Biochemist: Our target is a core-binding (CB) domain-containing protein from Bacillales, possibly just one domain of it, and the binder is a nanobody.

Target: MEFKDYLMKEYNISESSAKDYVGRFNGIINRGLYNGDDKITNTLKETIEKEFPNSKDHYLLTIERYIKYKKEKN

Starting nanobody: QVKLEESGGGLVQAGGSLRLSCAASERLFDNNPVAWFRQAPGAEREFVAVISIRTGFTYYADSVKGRFTISRDNAKVTVYLQMNNLKREDTAVYFCAVRESGYVTVRPELYAYWGQGTQVTVSS

Modelled complex:
């Protein structure tokens, strides 16, 4: 199950909303900000706030949901 | 001297499979991200796949998802790219690259070490 499909199923959101999460996750990877850690550290929070000052909560939520997705996928 | 050596390239028919290997001469892979990029004639280098050696986290270009798998050996000295269901558009020189002191990324300019490349040619 891909991350987009997981988001739609788990959170009962539209495909358009799930694509927004995927886009933000791709942006996080593009900037080299996440490496597969199983929790959000204070350092990661600070980095996200610096890189995305106007949308930090959306980006942090995206990482949080990805971490949960990976744990359920094993 | 730190060196990256790719191997496993060659000529294969469309629909076939190849497994590329990337070996480092030293502990270059120790906790550093390792990526595969490719370059077709006349094109810029294109991201293919990346693995975090530390966590095992992987990330793929959309064009290869479901067909290619990046992995590492248990000793963390070799990184592989298993390429299945190959298509003519996969024809390129494939490069292994390592980003020193960073997280995984798709941006080639952030990778410090590069191999010489291995040619993959997919015939119809």
């Amino acid at each position: 199950m891909e991350f987009k499909d997981y988001l739609m199923k788990e959170y009962n959101i539209s495909e358009s909303s799930a694509k927004d999460y995927v886009g933000r996750f791709n942006g996080i990877i593009n900037r080299g900000l996440y490496n597969g850690d199983d929790k959000i550290t204070n350092t990661l929070k600070e980095t996200i706030e610096k890189e995305f000052p106007n949308s930090k909560d959306h980006y942090l939520l995206t990482i949080e949901r990805y971490i949960k997705y990976k744990k359920e996928k094993n | 001297q730190v060196k990256l050596e790719e191997s496993g390239g060659g000529l294969v028919q469309a629909g076939g499979s190849l497994r590329l290997s990337c070996a480092a001469s030293e502990r270059l892979f120790d906790n550093n991200p390792v990526a595969w990029f490719r370059q077709a004639p006349g094109a810029e280098r294109e991201f293919v796949a990346v693995i975090s050696i530390r966590t095992g986290f992987t990330y793929y270009a959309d064009s290869v998802k479901g067909r290619f798998t990046i992995s590492r050996d248990n000793a963390k000295v070799t990184v592989y790219l298993q390429m299945n269901n190959l298509k003519r558009e996969d024809t390129a020189v494939y490069f292994c690259a390592v980003r020193e002191s960073g997280y995984v990324t798709v941006r080639p300019e952030l990778y410090a070490y590069w191999g010489q490349g291995t040619q993959v040619t997919v015939s119809s």

Where is the site?

Structural biologist: It centres on target residues F25 to D37, where a helix runs into a loop, with another helix alongside. Every structure and binding effect here is predicted, not measured. Nanobody numbering is sequential, and the incumbent is the best design so far.

Biochemist: Take the nanobody mutation P to A at position 33, in CDR1. The proline has no steady target contact.

Structural biologist: That variant is a better predicted binder and becomes the incumbent. Alanine makes no steady contact either, but binder V104 gains a backbone hydrogen bond to target Y34, while bonds from binder S52 and V104 to target N35 are lost. The effect is probably indirect, through loop shape.

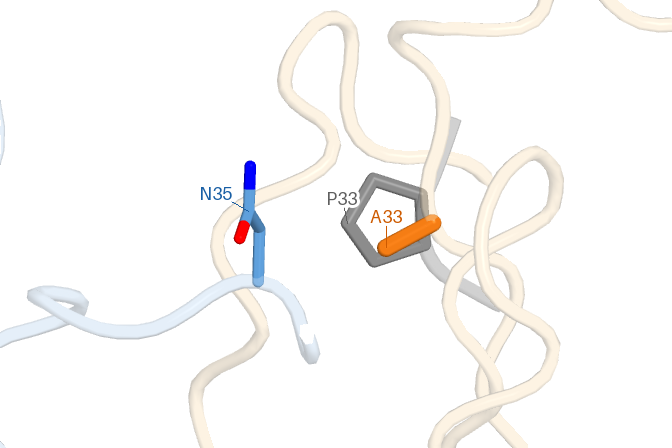
P to A at position 33 with target N35; close-ups show old side chains gray, new ones orange and target residues blue. In every panel, a dashed line is a polar contact in that particular model; the description keeps to bonds found in a majority of the models.

Biochemist: What about F to Y at position 57, in CDR2? The ring lies against target F25, I29, Y34, N35, G36 and Y66.

Structural biologist: It is expected to be a stronger binder, so it carries forward. Tyrosine gives up target F25 and I29, reaches K70 and hydrogen-bonds to Y66. The hydroxyl likely anchors the ring.

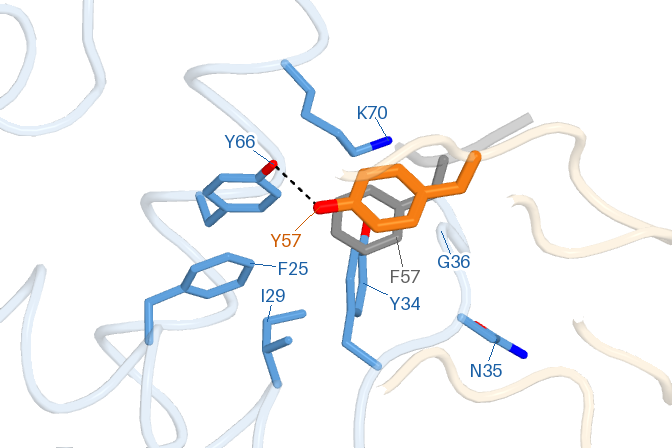
F to Y at position 57, with target Y34, Y66 and K70.

Biochemist: In CDR3, T to I at position 105? Threonine hydrogen-bonds to the backbone of target I29 and N30.

Structural biologist: A far poorer predicted binder. Isoleucine rests on target N30, R31 and G32, but has no hydroxyl to satisfy the backbone at this helix end, which probably explains the loss.

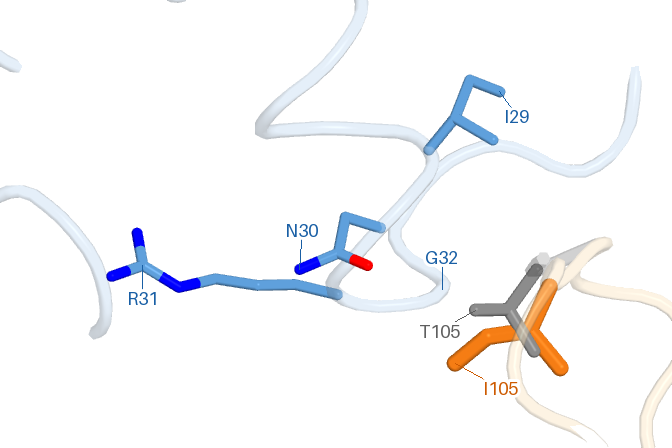
T to I at position 105, with target I29 through G32.

Biochemist: And G to P at position 102 with V to I at position 104? Glycine grazes target Y34 and N35, and valine has that backbone bond to Y34.

Structural biologist: Together they are expected to give a much weaker binder. Isoleucine keeps the bond and meets target I29, while proline only brushes N35. Loop strain or crowding is possible, but neither mutation can be blamed alone.

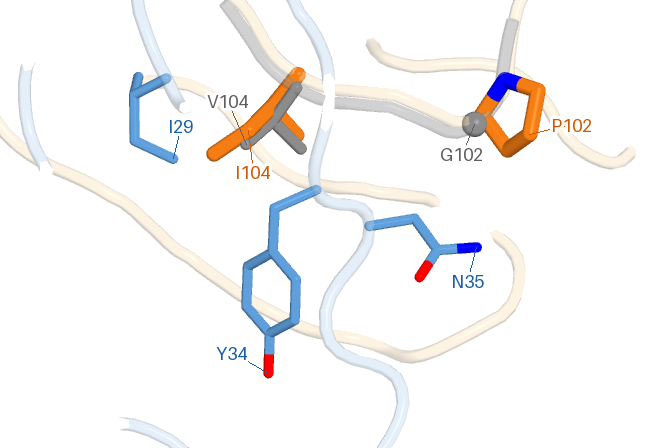
G to P at position 102 and V to I at position 104, with target I29, Y34 and N35.

Biochemist: Y to F at position 59, where the CDR2 ring contacts target F25 and I29?

Structural biologist: Predicted binding is essentially unchanged, and the incumbent stays. Phenylalanine keeps both contacts, so the hydroxyl seems dispensable.

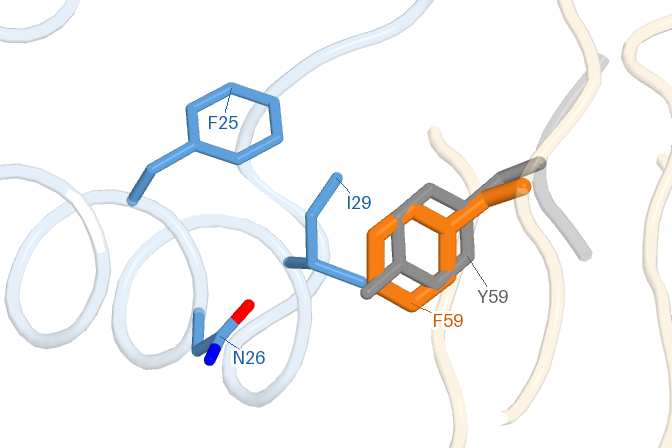
Y to F at position 59, with target F25, N26 and I29.

Biochemist: How does V to T at position 104 fare? Valine bonds to target Y34 through its backbone.

Structural biologist: We expect a far weaker binder, and no reliable binding arrangement emerges. Threonine is similar in shape but polar, suggesting that this position needs a nonpolar side chain.

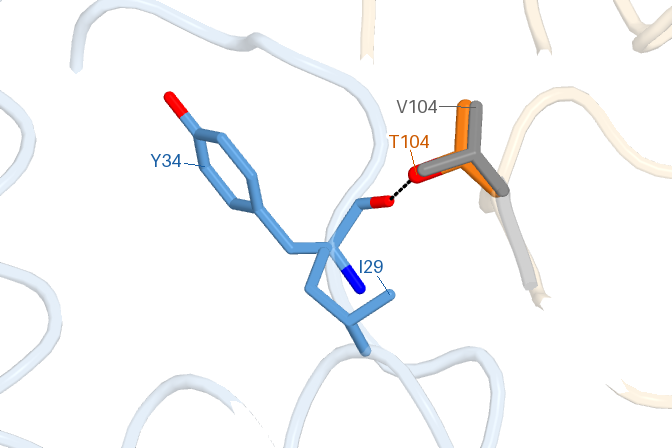
V to T at position 104, with target I29 and Y34.

Biochemist: Y to P at position 103? That CDR3 tyrosine covers target G32, L33, Y34 and N35.

Structural biologist: This is a much poorer predicted binder. Proline loses target Y34, and binder V104 switches its backbone bond from Y34 to N35. The constrained backbone probably shifts the loop.

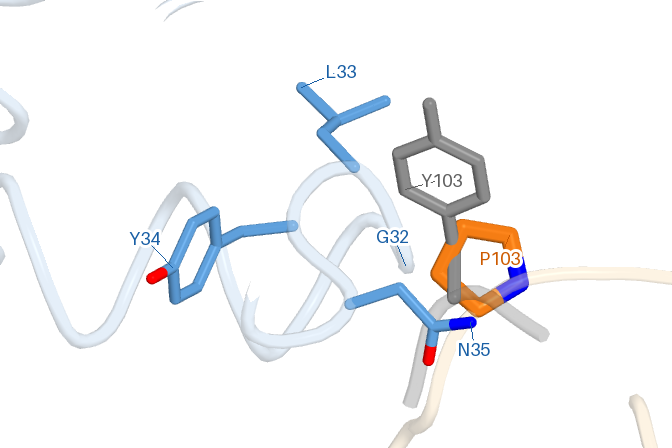
Y to P at position 103, with target G32 through N35.

Biochemist: Then V to A at position 104, again at the backbone link to target Y34?

Structural biologist: It is expected to be a weaker binder. The link survives, though binder S52 loses its bond to the backbone of target N35. Valine's nonpolar bulk may help hold the loops in place.

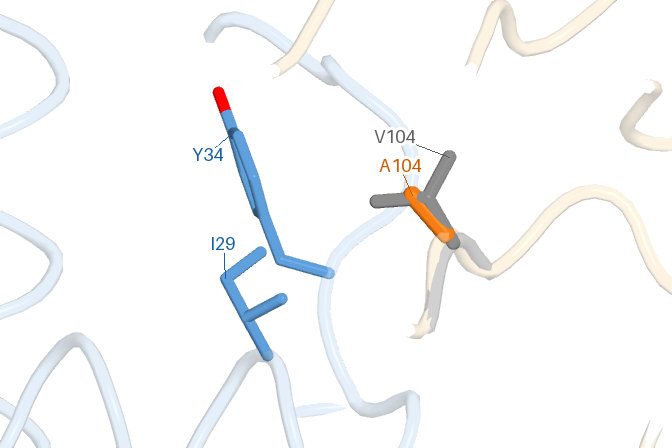
V to A at position 104, with target I29 and Y34.

Biochemist: Y to L at position 103, replacing the ring over target G32 through N35?

Structural biologist: Leucine makes a better predicted binder, our new incumbent. It covers the same four residues, and binder R99 gains a hydrogen bond to the backbone of target G32. The smaller side chain may let the loop settle closer.

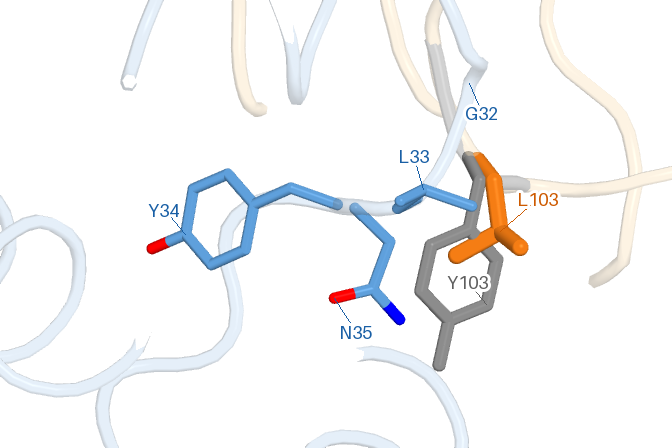
Y to L at position 103, with target G32 through N35.

Biochemist: Y to L at position 57? Tyrosine contacts target Y34, N35, G36 and K70, and hydrogen-bonds to Y66.

Structural biologist: The result is a poorer predicted binder. Leucine loses target K70 and the Y66 bond, probably for lack of reach and a hydroxyl. Binder R99 and T105 each lose a bond too.

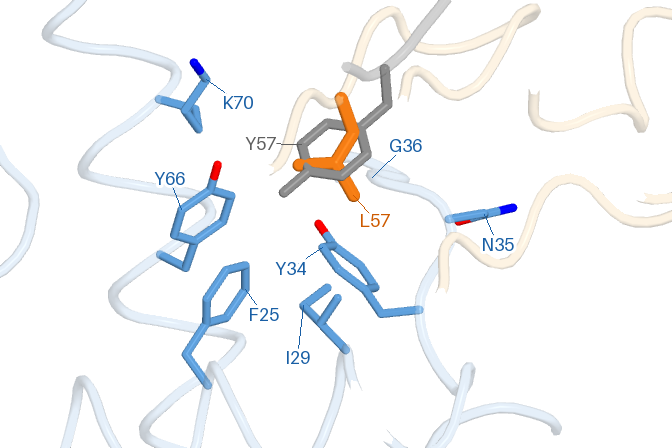
Y to L at position 57, with target Y34, Y66 and K70.

Biochemist: What of N to K at position 32 with L to M at position 110? The CDR1 asparagine has no steady contact, and the CDR3 leucine just skims target N30.

Structural biologist: The pair is expected to be a stronger binder, and both mutations carry forward. Methionine lies against target R31, while lysine finds no steady partner. Methionine's flexible reach may help, but the credit cannot be divided.

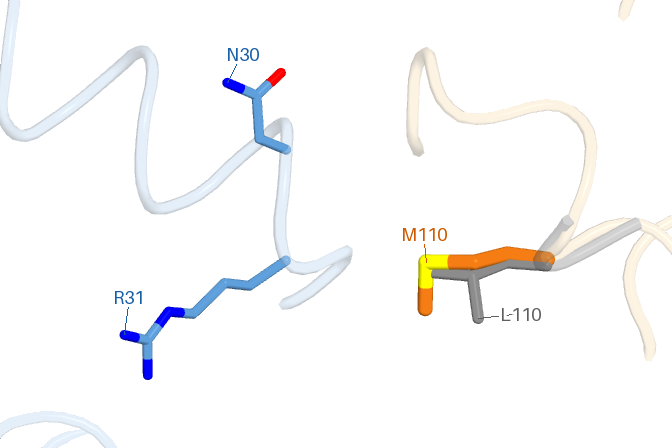
L to M at position 110, with target N30 and R31.

Biochemist: T to L at position 105, where threonine bonds to the backbone of target I29 and N30?

Structural biologist: Expect a much weaker binder. Leucine touches target N30, R31 and G32 without those bonds, and binder R99, R107 and M110 lose contacts. As with isoleucine, packing apparently cannot replace the hydroxyl.

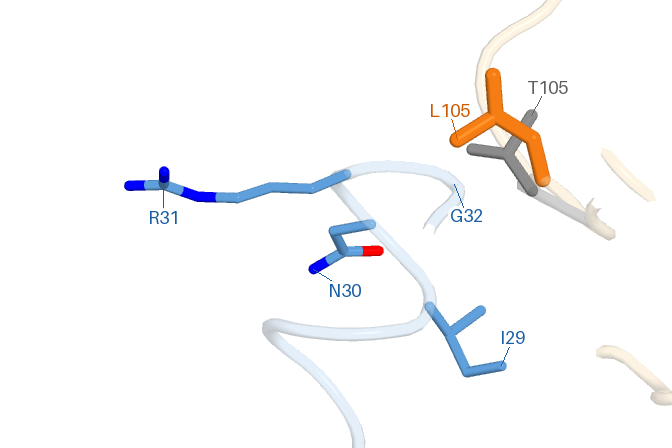
T to L at position 105, with target I29 through G32.

Biochemist: Y to R at position 57, where the ring spans target Y34 through G36, Y66 and K70?

Structural biologist: It is a far poorer predicted binder, with no dependable placement on the target. A flexible, positive side chain may be ill suited to a ring's position beside target K70.

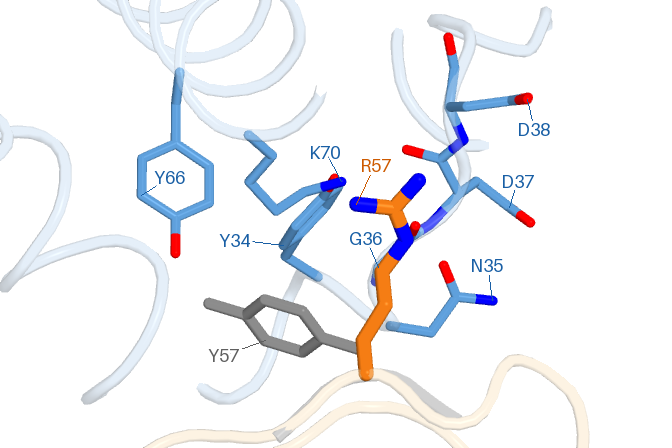
Y to R at position 57, overlaid on the earlier design's pose, with target Y34, D37, Y66 and K70.

Biochemist: And Y to L at position 57 in this incumbent, where tyrosine still bonds to target Y66 and touches K70?

Structural biologist: Again we expect a weaker binder. Both interactions go, as does a salt bridge from binder framework K65 to target E2. The preference for tyrosine seems to hold in both backgrounds.

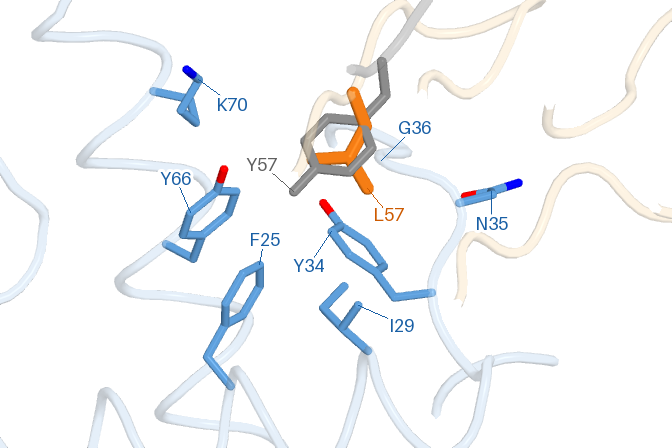
Y to L at position 57, with target Y34, Y66 and K70.

Biochemist: G to N at position 102 by itself? Glycine makes only glancing contact with target Y34 and N35.

Structural biologist: It is a comparable predicted binder, so glycine stays. Asparagine touches and hydrogen-bonds to target N35, but perhaps that bond merely replaces one to water.

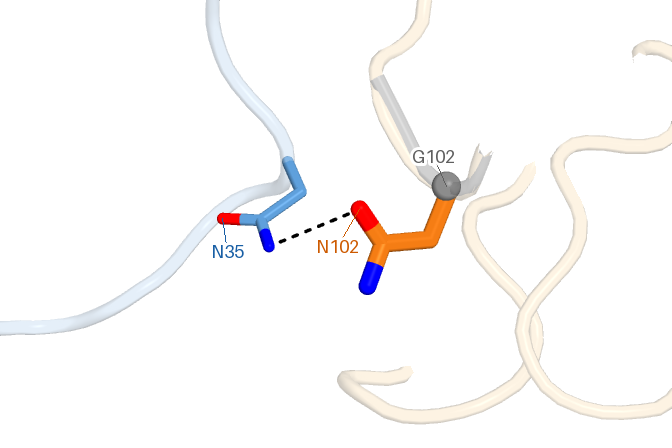
G to N at position 102, with target N35.

Biochemist: Y to F at position 57 with Y to A at position 59? The first tyrosine bonds to target Y66, and the second covers F25 and I29.

Structural biologist: That combination is a much poorer predicted binder. Phenylalanine returns to target F25 and I29 without the Y66 bond, and alanine has no steady contact. Tyrosine already beat phenylalanine at 57, so the lost ring at 59 need not be the whole cause.

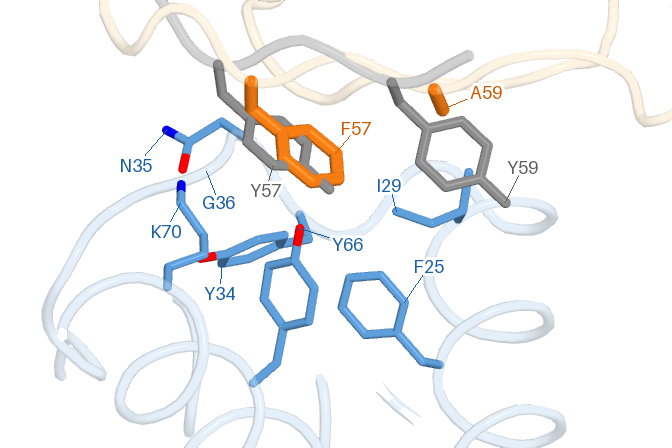
Y to F at position 57 and Y to A at position 59, with target F25, I29 and Y66.

Biochemist: L to I at position 103? Leucine sits on target G32 through N35.

Structural biologist: The isomer is expected to be a far weaker binder. It touches the same residues, so its own contacts don't explain this. Binder T55, R99 and M110 lose interactions, perhaps because branching next to the backbone distorts the loop.

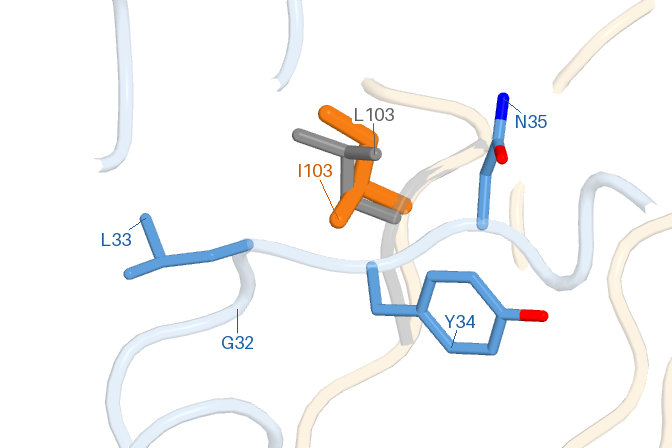
L to I at position 103, with target G32 through N35.

Biochemist: T to R at position 105, at the hydrogen bonds to the backbone of target I29 and N30?

Structural biologist: A much poorer predicted binder results, with no trustworthy pose. Arginine can donate hydrogen bonds, but is probably too long to stand in for threonine.

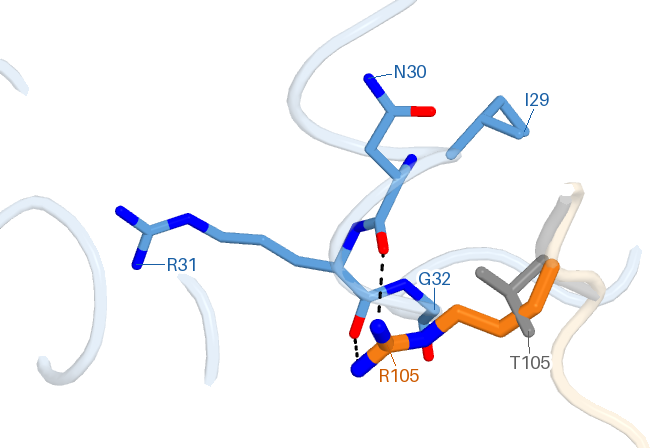
T to R at position 105, with target I29 through G32.

Biochemist: Which design is best overall?

Structural biologist: The incumbent with K32, A33, Y57, L103 and M110. It is expected to be a far stronger binder than the starting nanobody, and its interface is confidently modelled.

Final nanobody: QVKLEESGGGLVQAGGSLRLSCAASERLFDNKAVAWFRQAPGAEREFVAVISIRTGYTYYADSVKGRFTISRDNAKVTVYLQMNNLKREDTAVYFCAVRESGLVTVRPEMYAYWGQGTQVTVSS

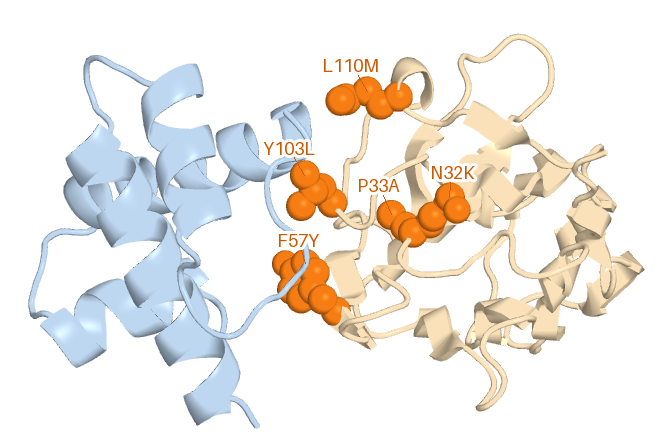
The final complex, with the target pale blue, the binder pale orange and the changed side chains as orange spheres.

Biochemist: So what does this target want?

Structural biologist: The predictions favor hydrogen bonds to its backbone from I29 to N35, flanked by close packing. On the binder, that means threonine at 105, valine at 104 and leucine at 103. Position 57 prefers tyrosine, bonded to target Y66, while either tyrosine or phenylalanine at 59 covers target F25 and I29. Alanine at 33 helps, as does K32 paired with M110. Binder S52, R54 and T55 hold target N35 through D37, though their importance is untested.

The predictions argue against larger side chains lacking the hydroxyl at 105, threonine or alanine at 104, proline or isoleucine at 103, and leucine or arginine at 57.